Designing a minibinder against a Leyella lascolaii transposase

The binder covered a largely helical surface of a transposase from Leyella lascolaii, where arginines and lysines surrounded an exposed valine. All structures and binding outcomes here were predicted by computer, and none was measured.

Target sequence: MQDMFHDQYRVSSTRVDWTDYECGIYFITICTAGKEHCFGEVEDDIEPRMVLSELGKHLEECWYDMPLHFTFVEPGPFVVMPNHMHGVVIMNDDNTATHDFTTQQSNVFGPQSRNLASVVRGLKVGVTKYARRHGIPFAWQPRYFEHIVRNQKDLNRITLYIERNVTVWAMKGEEYEESWMENVVLR

Starting binder, 69 residues: MLSLDQVLERFRDELSKHYSPEEVDDIMSFLNRLFSDDDDKYSPEEIRDIFSIFAGDMGAIDDDFFKDQ

Here is the predicted structure of the unmutated complex.
Amino acid sequence: MQDMFHDQYRVSSTRVDWTDYECGIYFITICTAGKEHCFGEVEDDIEPRMVLSELGKHLEECWYDMPLHFTFVEPGPFVVMPNHMHGVVIMNDDNTATHDFTTQQSNVFGPQSRNLASVVRGLKVGVTKYARRHGIPFAWQPRYFEHIVRNQKDLNRITLYIERNVTVWAMKGEEYEESWMENVVLR
Amino acid sequence: MLSLDQVLERFRDELSKHYSPEEVDDIMSFLNRLFSDDDDKYSPEEIRDIFSIFAGDMGAIDDDFFKDQ
């Protein structure tokens, strides 16, 4: 209940604008090595849907467990695709203690960027460990895509992109998605 | 056979060839916490998989990385 309520209310609490938040909202994409369909497949028998593999289910679990490991993190919109994931990571300061430290100079993005890298490391390790321990061949593509969500308009476009990802994959195929993502985030 | 601490120090040296000191410190802090906070013991293969997440352009870490020379 808390996780479902948490997701809905966190999305609706996006009324915090760019200037209040110091760009604490990030869109990320993390891909499997070689575009391997490690997380499942999109099926379109009645309606387009993602059928998660056991590893895909574990990725989803790791996503929603982020606040257990990083109390300042809130999981936002998220989708698991056969060979990648997209997600919005919300960096909620505890608003008083870290704010003084992080605002002490020009490098405001530095601490939040390093925190995002730690979150991504945690996700990657969680999935990699599970795969090894269950005999599932798996590796991540090196690095990841990140985009600082600039304003509410940007967040709305990215959220819609995430929500439509499975449907567009079913209609247009996986190769279409890369150009679509670039058009969404580069605007 | 190298201890986990010795493997971690060796990996720090390798990361330093590719990352800034600040990035190396962040990665090593994460790895130290990971291996300390988890009561699970990690096999050399698991450690290699985990290190490969950070390797980027470093290439595969071979089996000799874990051996006491």

The binder met this surface with its second and third helices and the loop between them. Its F30, L34, I50 and I53 gathered around target V125, while its D26, D38, E46 and D49 formed salt bridges with target R114, K129, R133 and R132, respectively. Every mutation below was made in the binder.

The first variant combined Y42L, A55L and M58L. In the loop, Y42 had rested against target K129 and hydrogen-bonded to it, while A55 and M58 in helix 3 had made no lasting contact. Bearing these substitutions, the binder was predicted to bind more strongly. L42 stayed against K129 without the hydrogen bond, L55 grazed target P142, and L58 remained free. Binder H18 and Y19 also reached target R143, and binder D26 paired with target R121. No single mutation could be credited, and all three were carried forward in the best design so far.

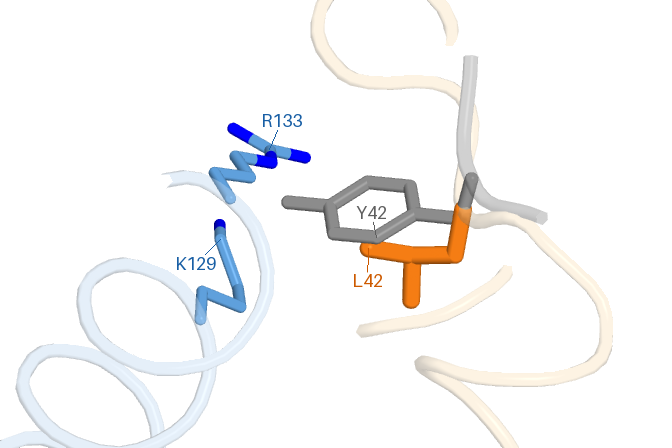
Y42L beside target K129 and R133, with the old side chain gray, the new one orange and target residues blue. In every panel, a dashed line is a polar contact in that particular model; the discussion ignores those that don't recur across predictions.

Next came E23M, D49T and I50H. E23 in helix 2 had touched target F109 and formed a salt bridge with target R143. In helix 3, D49 had contacted target T128 and R132, and I50 target V125. The predicted effect on binding was strongly unfavorable. The variant could not be placed reliably on the target, perhaps because it gave up two charge pairs and a nonpolar contact at once.

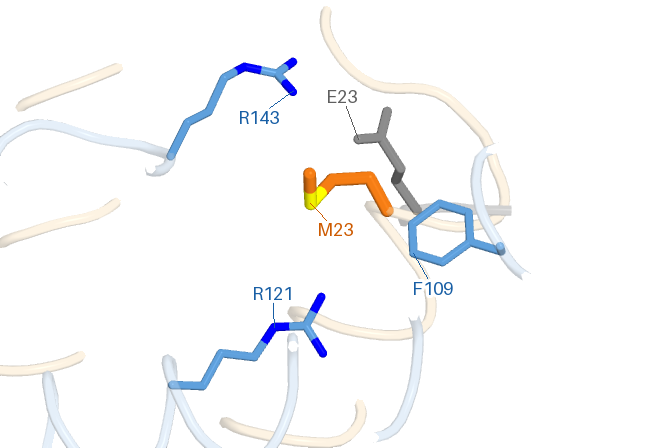
E23M near target F109, R121 and R143, with the variant overlaid on the earlier design's pose.

Another variant carried D26E, E45Q and I50A, at positions that had touched target R121, R132 and V125, respectively. Predicted binding went down sharply. The binder settled differently, E26 found no stable partner, and binder H18 and Y19 left target R143. Q45 and A50 kept their neighbors, although alanine offers much less surface than isoleucine. The lost salt bridge at 26 and thinner packing at 50 were both plausible causes.

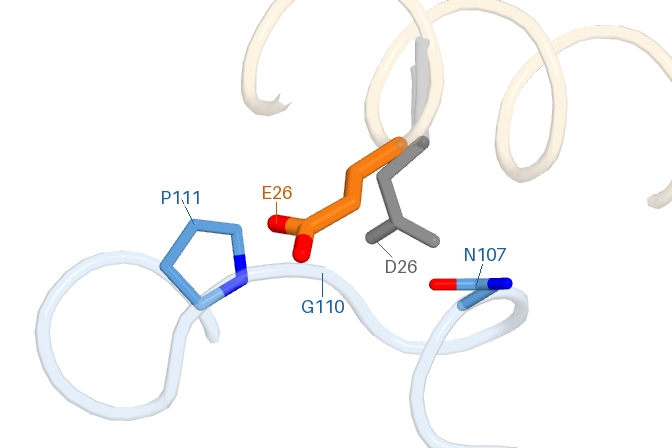
D26E near target N107, G110 and P111, with the old binder overlaid on the new pose.

E23L was then tried alone, replacing the glutamate that lay against target F109 and paired with target R143. Predicted binding deteriorated severely, and no dependable binding position emerged. Leucine could in principle sit against a phenylalanine but cannot form a salt bridge, which suggested that the charge mattered in this arrangement.

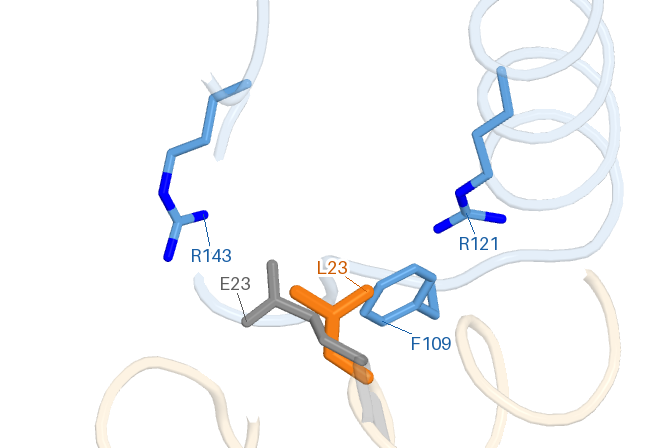
E23L near target F109, R121 and R143, with the variant overlaid on the earlier design's pose.

E23L was also combined with F30P and I53N. Besides E23's contacts, these involved those of F30 in helix 2 with target R121 and V125, and of I53 in helix 3 with target K124 and V125. Following these mutations, the complex was predicted to be far less stable, and its geometry was uncertain. Proline tends to disrupt helices and asparagine is a poor partner for valine, but E23L alone had already produced such a loss.

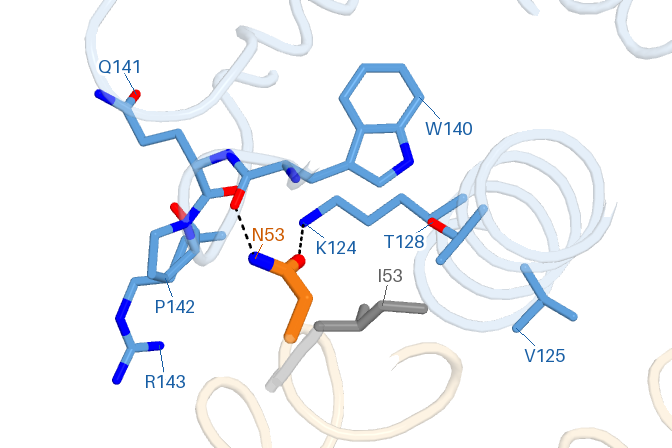
I53N among target K124, V125, T128 and W140.

The next variant joined E23A, I50S and F54M. E23 had contacted target F109 and R143, I50 target V125, and F54 in helix 3 target R121. Predicted binding was greatly diminished, with no trustworthy placement. The acid at 23 was again missing and a small polar residue had replaced a nonpolar one at 50, so little could be learned about methionine at 54.

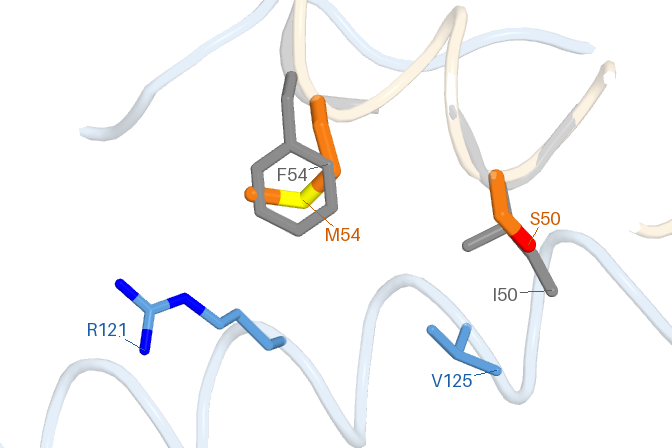
F54M and I50S near target R121 and V125, with the variant overlaid on the earlier design's pose.

E23Q alone exchanged the glutamate beside target F109 and R143 for its neutral amide. Bearing this substitution, the binder was expected to bind far less strongly, and its position was unresolved. Glutamine preserves glutamate's size and can still hydrogen-bond, so this was the clearest sign that the negative charge helped anchor this design.

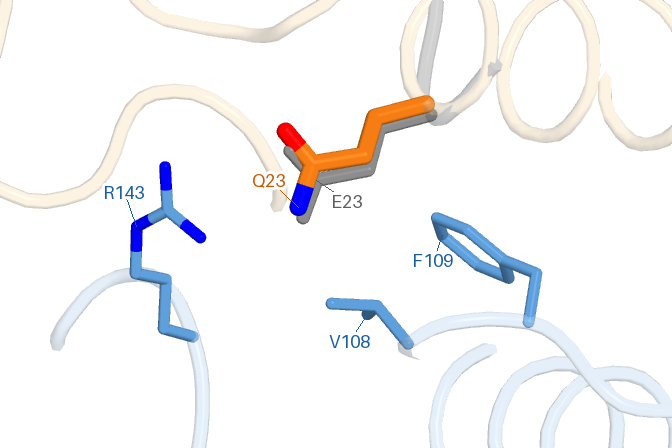
E23Q near target V108, F109 and R143, with the variant overlaid on the earlier design's pose.

E46A and D49S changed two acids in helix 3. E46 had lain against target R132 and R133, forming a salt bridge with the latter, while D49 had touched target T128 and paired with R132. The computed effect was highly unfavorable. A46 retained only the R132 contact, S49 merely brushed T128, and binder D40 and L42 lost target K129. Removing both partners of the arginine pair probably loosened this end of the interface.

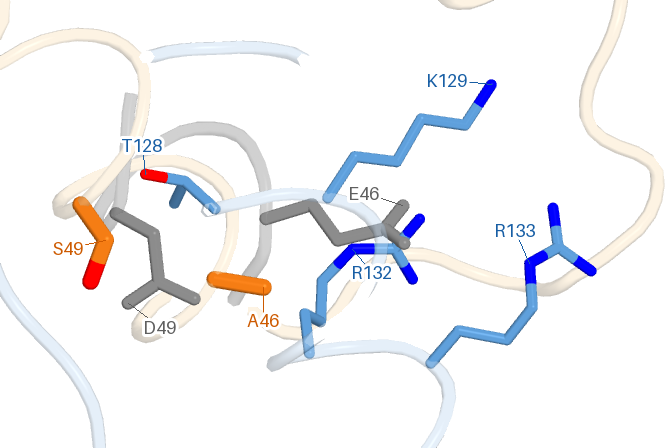
E46A and D49S facing target T128, K129, R132 and R133.

I50H and I53V altered the two isoleucines against target V125, of which I53 also touched target K124. Predicted binding fell steeply, leaving no credible arrangement of the complex. A polar ring and a shorter side chain may have covered V125 poorly, though their effects could not be separated.

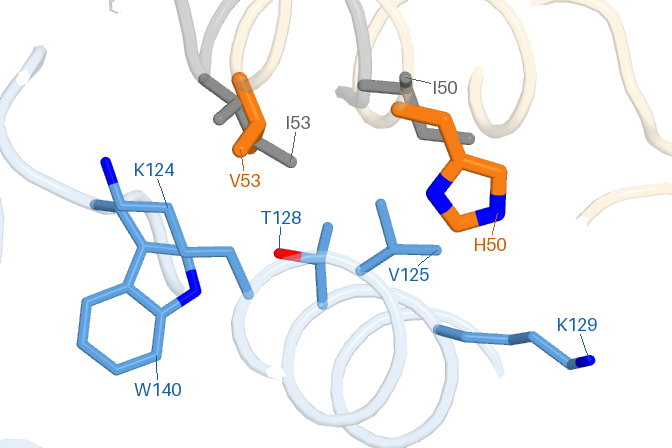
I53V and I50H near target K124, V125, T128, K129 and W140.

L34W changed a helix 2 leucine that also sat against target V125. Modelled binding deteriorated greatly, and the binder could not be positioned with any certainty. Tryptophan is hydrophobic but much bulkier, so the likely problem was a lack of room between the helices.

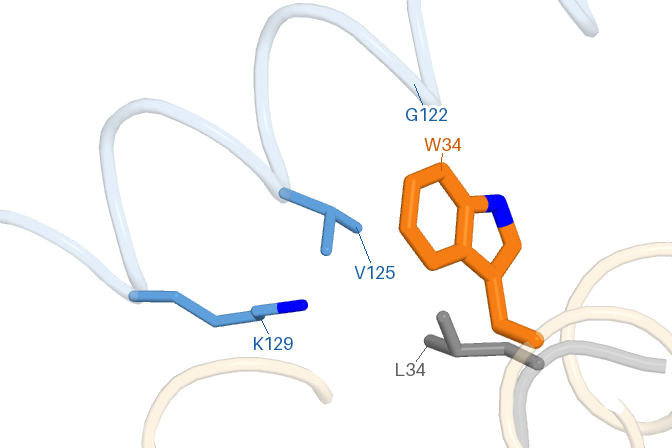
L34W near target G122, V125 and K129, with the variant overlaid on the earlier design's pose.

F30E replaced the helix 2 phenylalanine that had contacted target R121 and V125. Following this mutation, the complex was predicted to be more stable. E30 formed a salt bridge with R121 and a hydrogen bond with target S118. The binder shifted, so that its D57 paired with target K124 and hydrogen-bonded to the backbone of target R143, while its H18, Y19 and D26 lost their contacts with R143 or R121. Position 30 apparently lay at the polar rim of the nonpolar patch, where a carboxylate could do more than a ring. This became the best design so far.

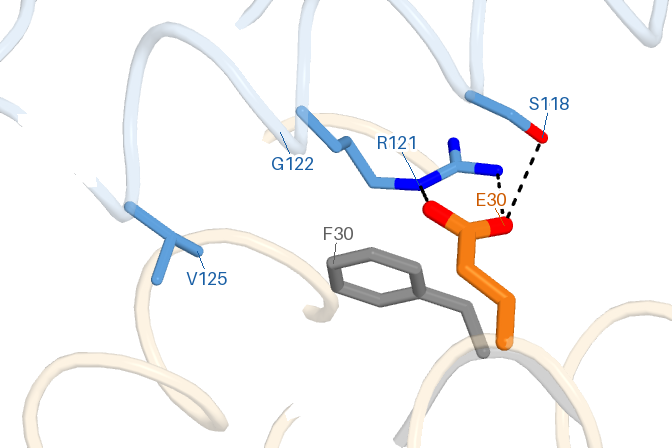
F30E beside target S118, R121, G122 and V125.

D37E and A60V followed. D37 in helix 2 had formed a salt bridge with target K129, and A60, in a loop, had no persistent contact. Predicted binding was enhanced. E37 hydrogen-bonded to target H69 instead, while V60 stayed clear of the target. Glutamate's extra reach was a plausible explanation, although it was not tested alone. Both mutations were kept in the best design so far.

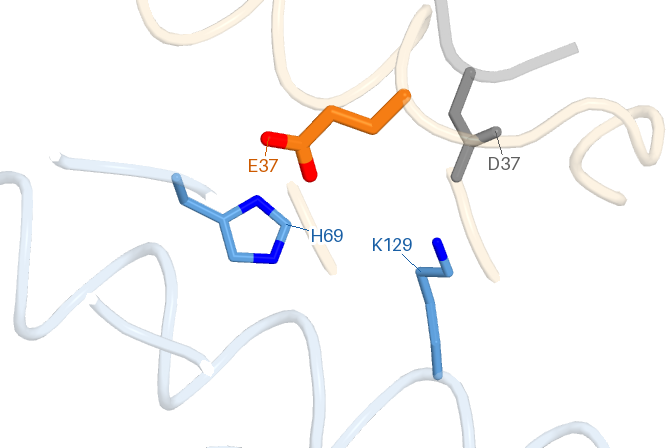
D37E with target H69 and K129.

The next variant combined E9Q with two reversions, E30F and L42Y. E9 in helix 1 had been away from the interface, E30 had engaged target S118 and R121, and L42 had touched target K129. Bearing these substitutions, the binder was predicted to bind much less strongly. Q9 stayed free, F30 lay against target R121, G122 and V125, and Y42 regained its hydrogen bond. However, the binder moved, its E37 lost target H69, and its D38 lost target K129 and R133. This fitted the earlier preference for glutamate at 30, without isolating it.

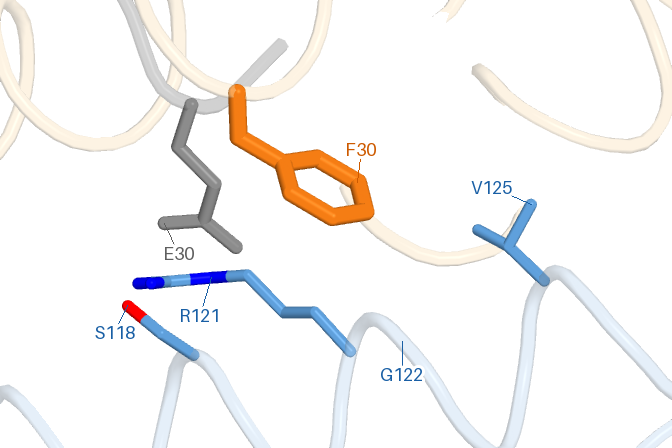
E30F beside target S118, R121, G122 and V125.

E45N and E46K changed neighboring helix 3 acids that both touched target R132, with E46 also paired to target R133. The predicted effect was very unfavorable. N45 stayed against R132, but K46 only skimmed target K129, and binder E37 and D38 lost their bonds to target H69 and K129. A lysine among so many positive charges was probably repelled, in addition to forfeiting the salt bridge.

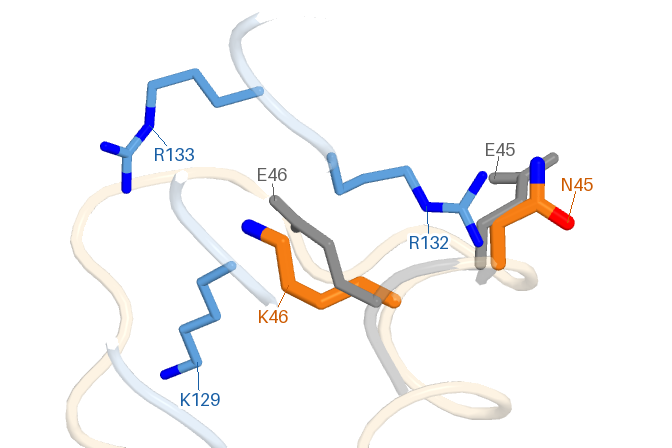
E46K and E45N facing target K129, R132 and R133.

E23Q was then combined with I53T and L58I. By now E23 only grazed target R114, I53 touched target R121, K124 and V125, and L58 lightly touched target R143. Predicted binding stayed about the same, and the mutations were not kept. The binder shifted, with Q23 brushing target P111, T53 meeting target K124 and W140, and I58 still near R143. Binder F54 reached target V125, perhaps compensating for the isoleucine. E23 had already given up its salt bridge to R143, which probably explained why glutamine was now tolerated.

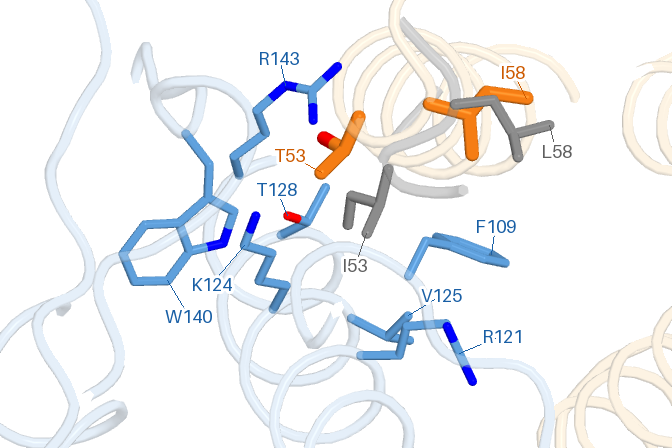
I53T and L58I near target R121, K124, V125, W140 and R143.

E46V and L58M replaced the glutamate against target R132 and R133 and the leucine at the edge of target R143. Predicted binding deteriorated substantially. V46 touched R132 but lost the salt bridge to R133, binder E45 left R132, and M58 behaved much like leucine. As in the other variants lacking E46, the missing charge pair was the likeliest cause.

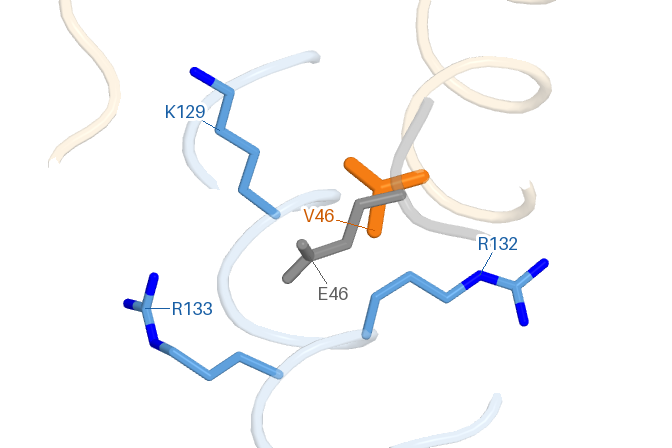
E46V facing target K129, R132 and R133.

The best design overall carried F30E, D37E, Y42L, A55L, M58L and A60V. It was predicted to bind far better than the starting design, with a confidently modelled interface.

Final binder: MLSLDQVLERFRDELSKHYSPEEVDDIMSELNRLFSEDDDKLSPEEIRDIFSIFLGDLGVIDDDFFKDQ

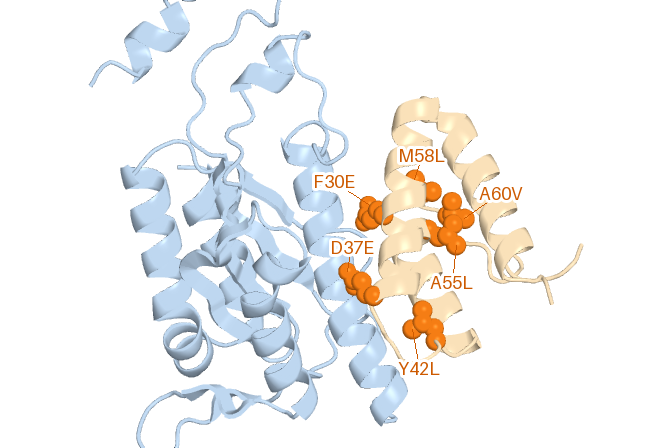
The final complex, with the target pale blue, the binder pale orange and side chains that differ from the start as orange spheres.

The predictions favored a compact nonpolar center surrounded by acids. Binder L34, I50 and I53 covered target V125, with F54 alongside against target R121. Medium-sized aliphatic side chains suited this center, although 53 accepted threonine in one combination. Around it, binder E30 engaged target S118 and R121, while binder D26 paired with target R114 and binder D57 with target R121. At the other end, binder E37 reached target H69, and binder D38, D40, E46 and D49 met the charges of target K129, R132 and R133.

The predictions argued against tryptophan at 34, small or polar residues at 50, and neutral or positive residues at 46, though the last two were seen only alongside other mutations. They favored keeping an acid wherever it paired with a target arginine, including at 23 for as long as it faced target R143.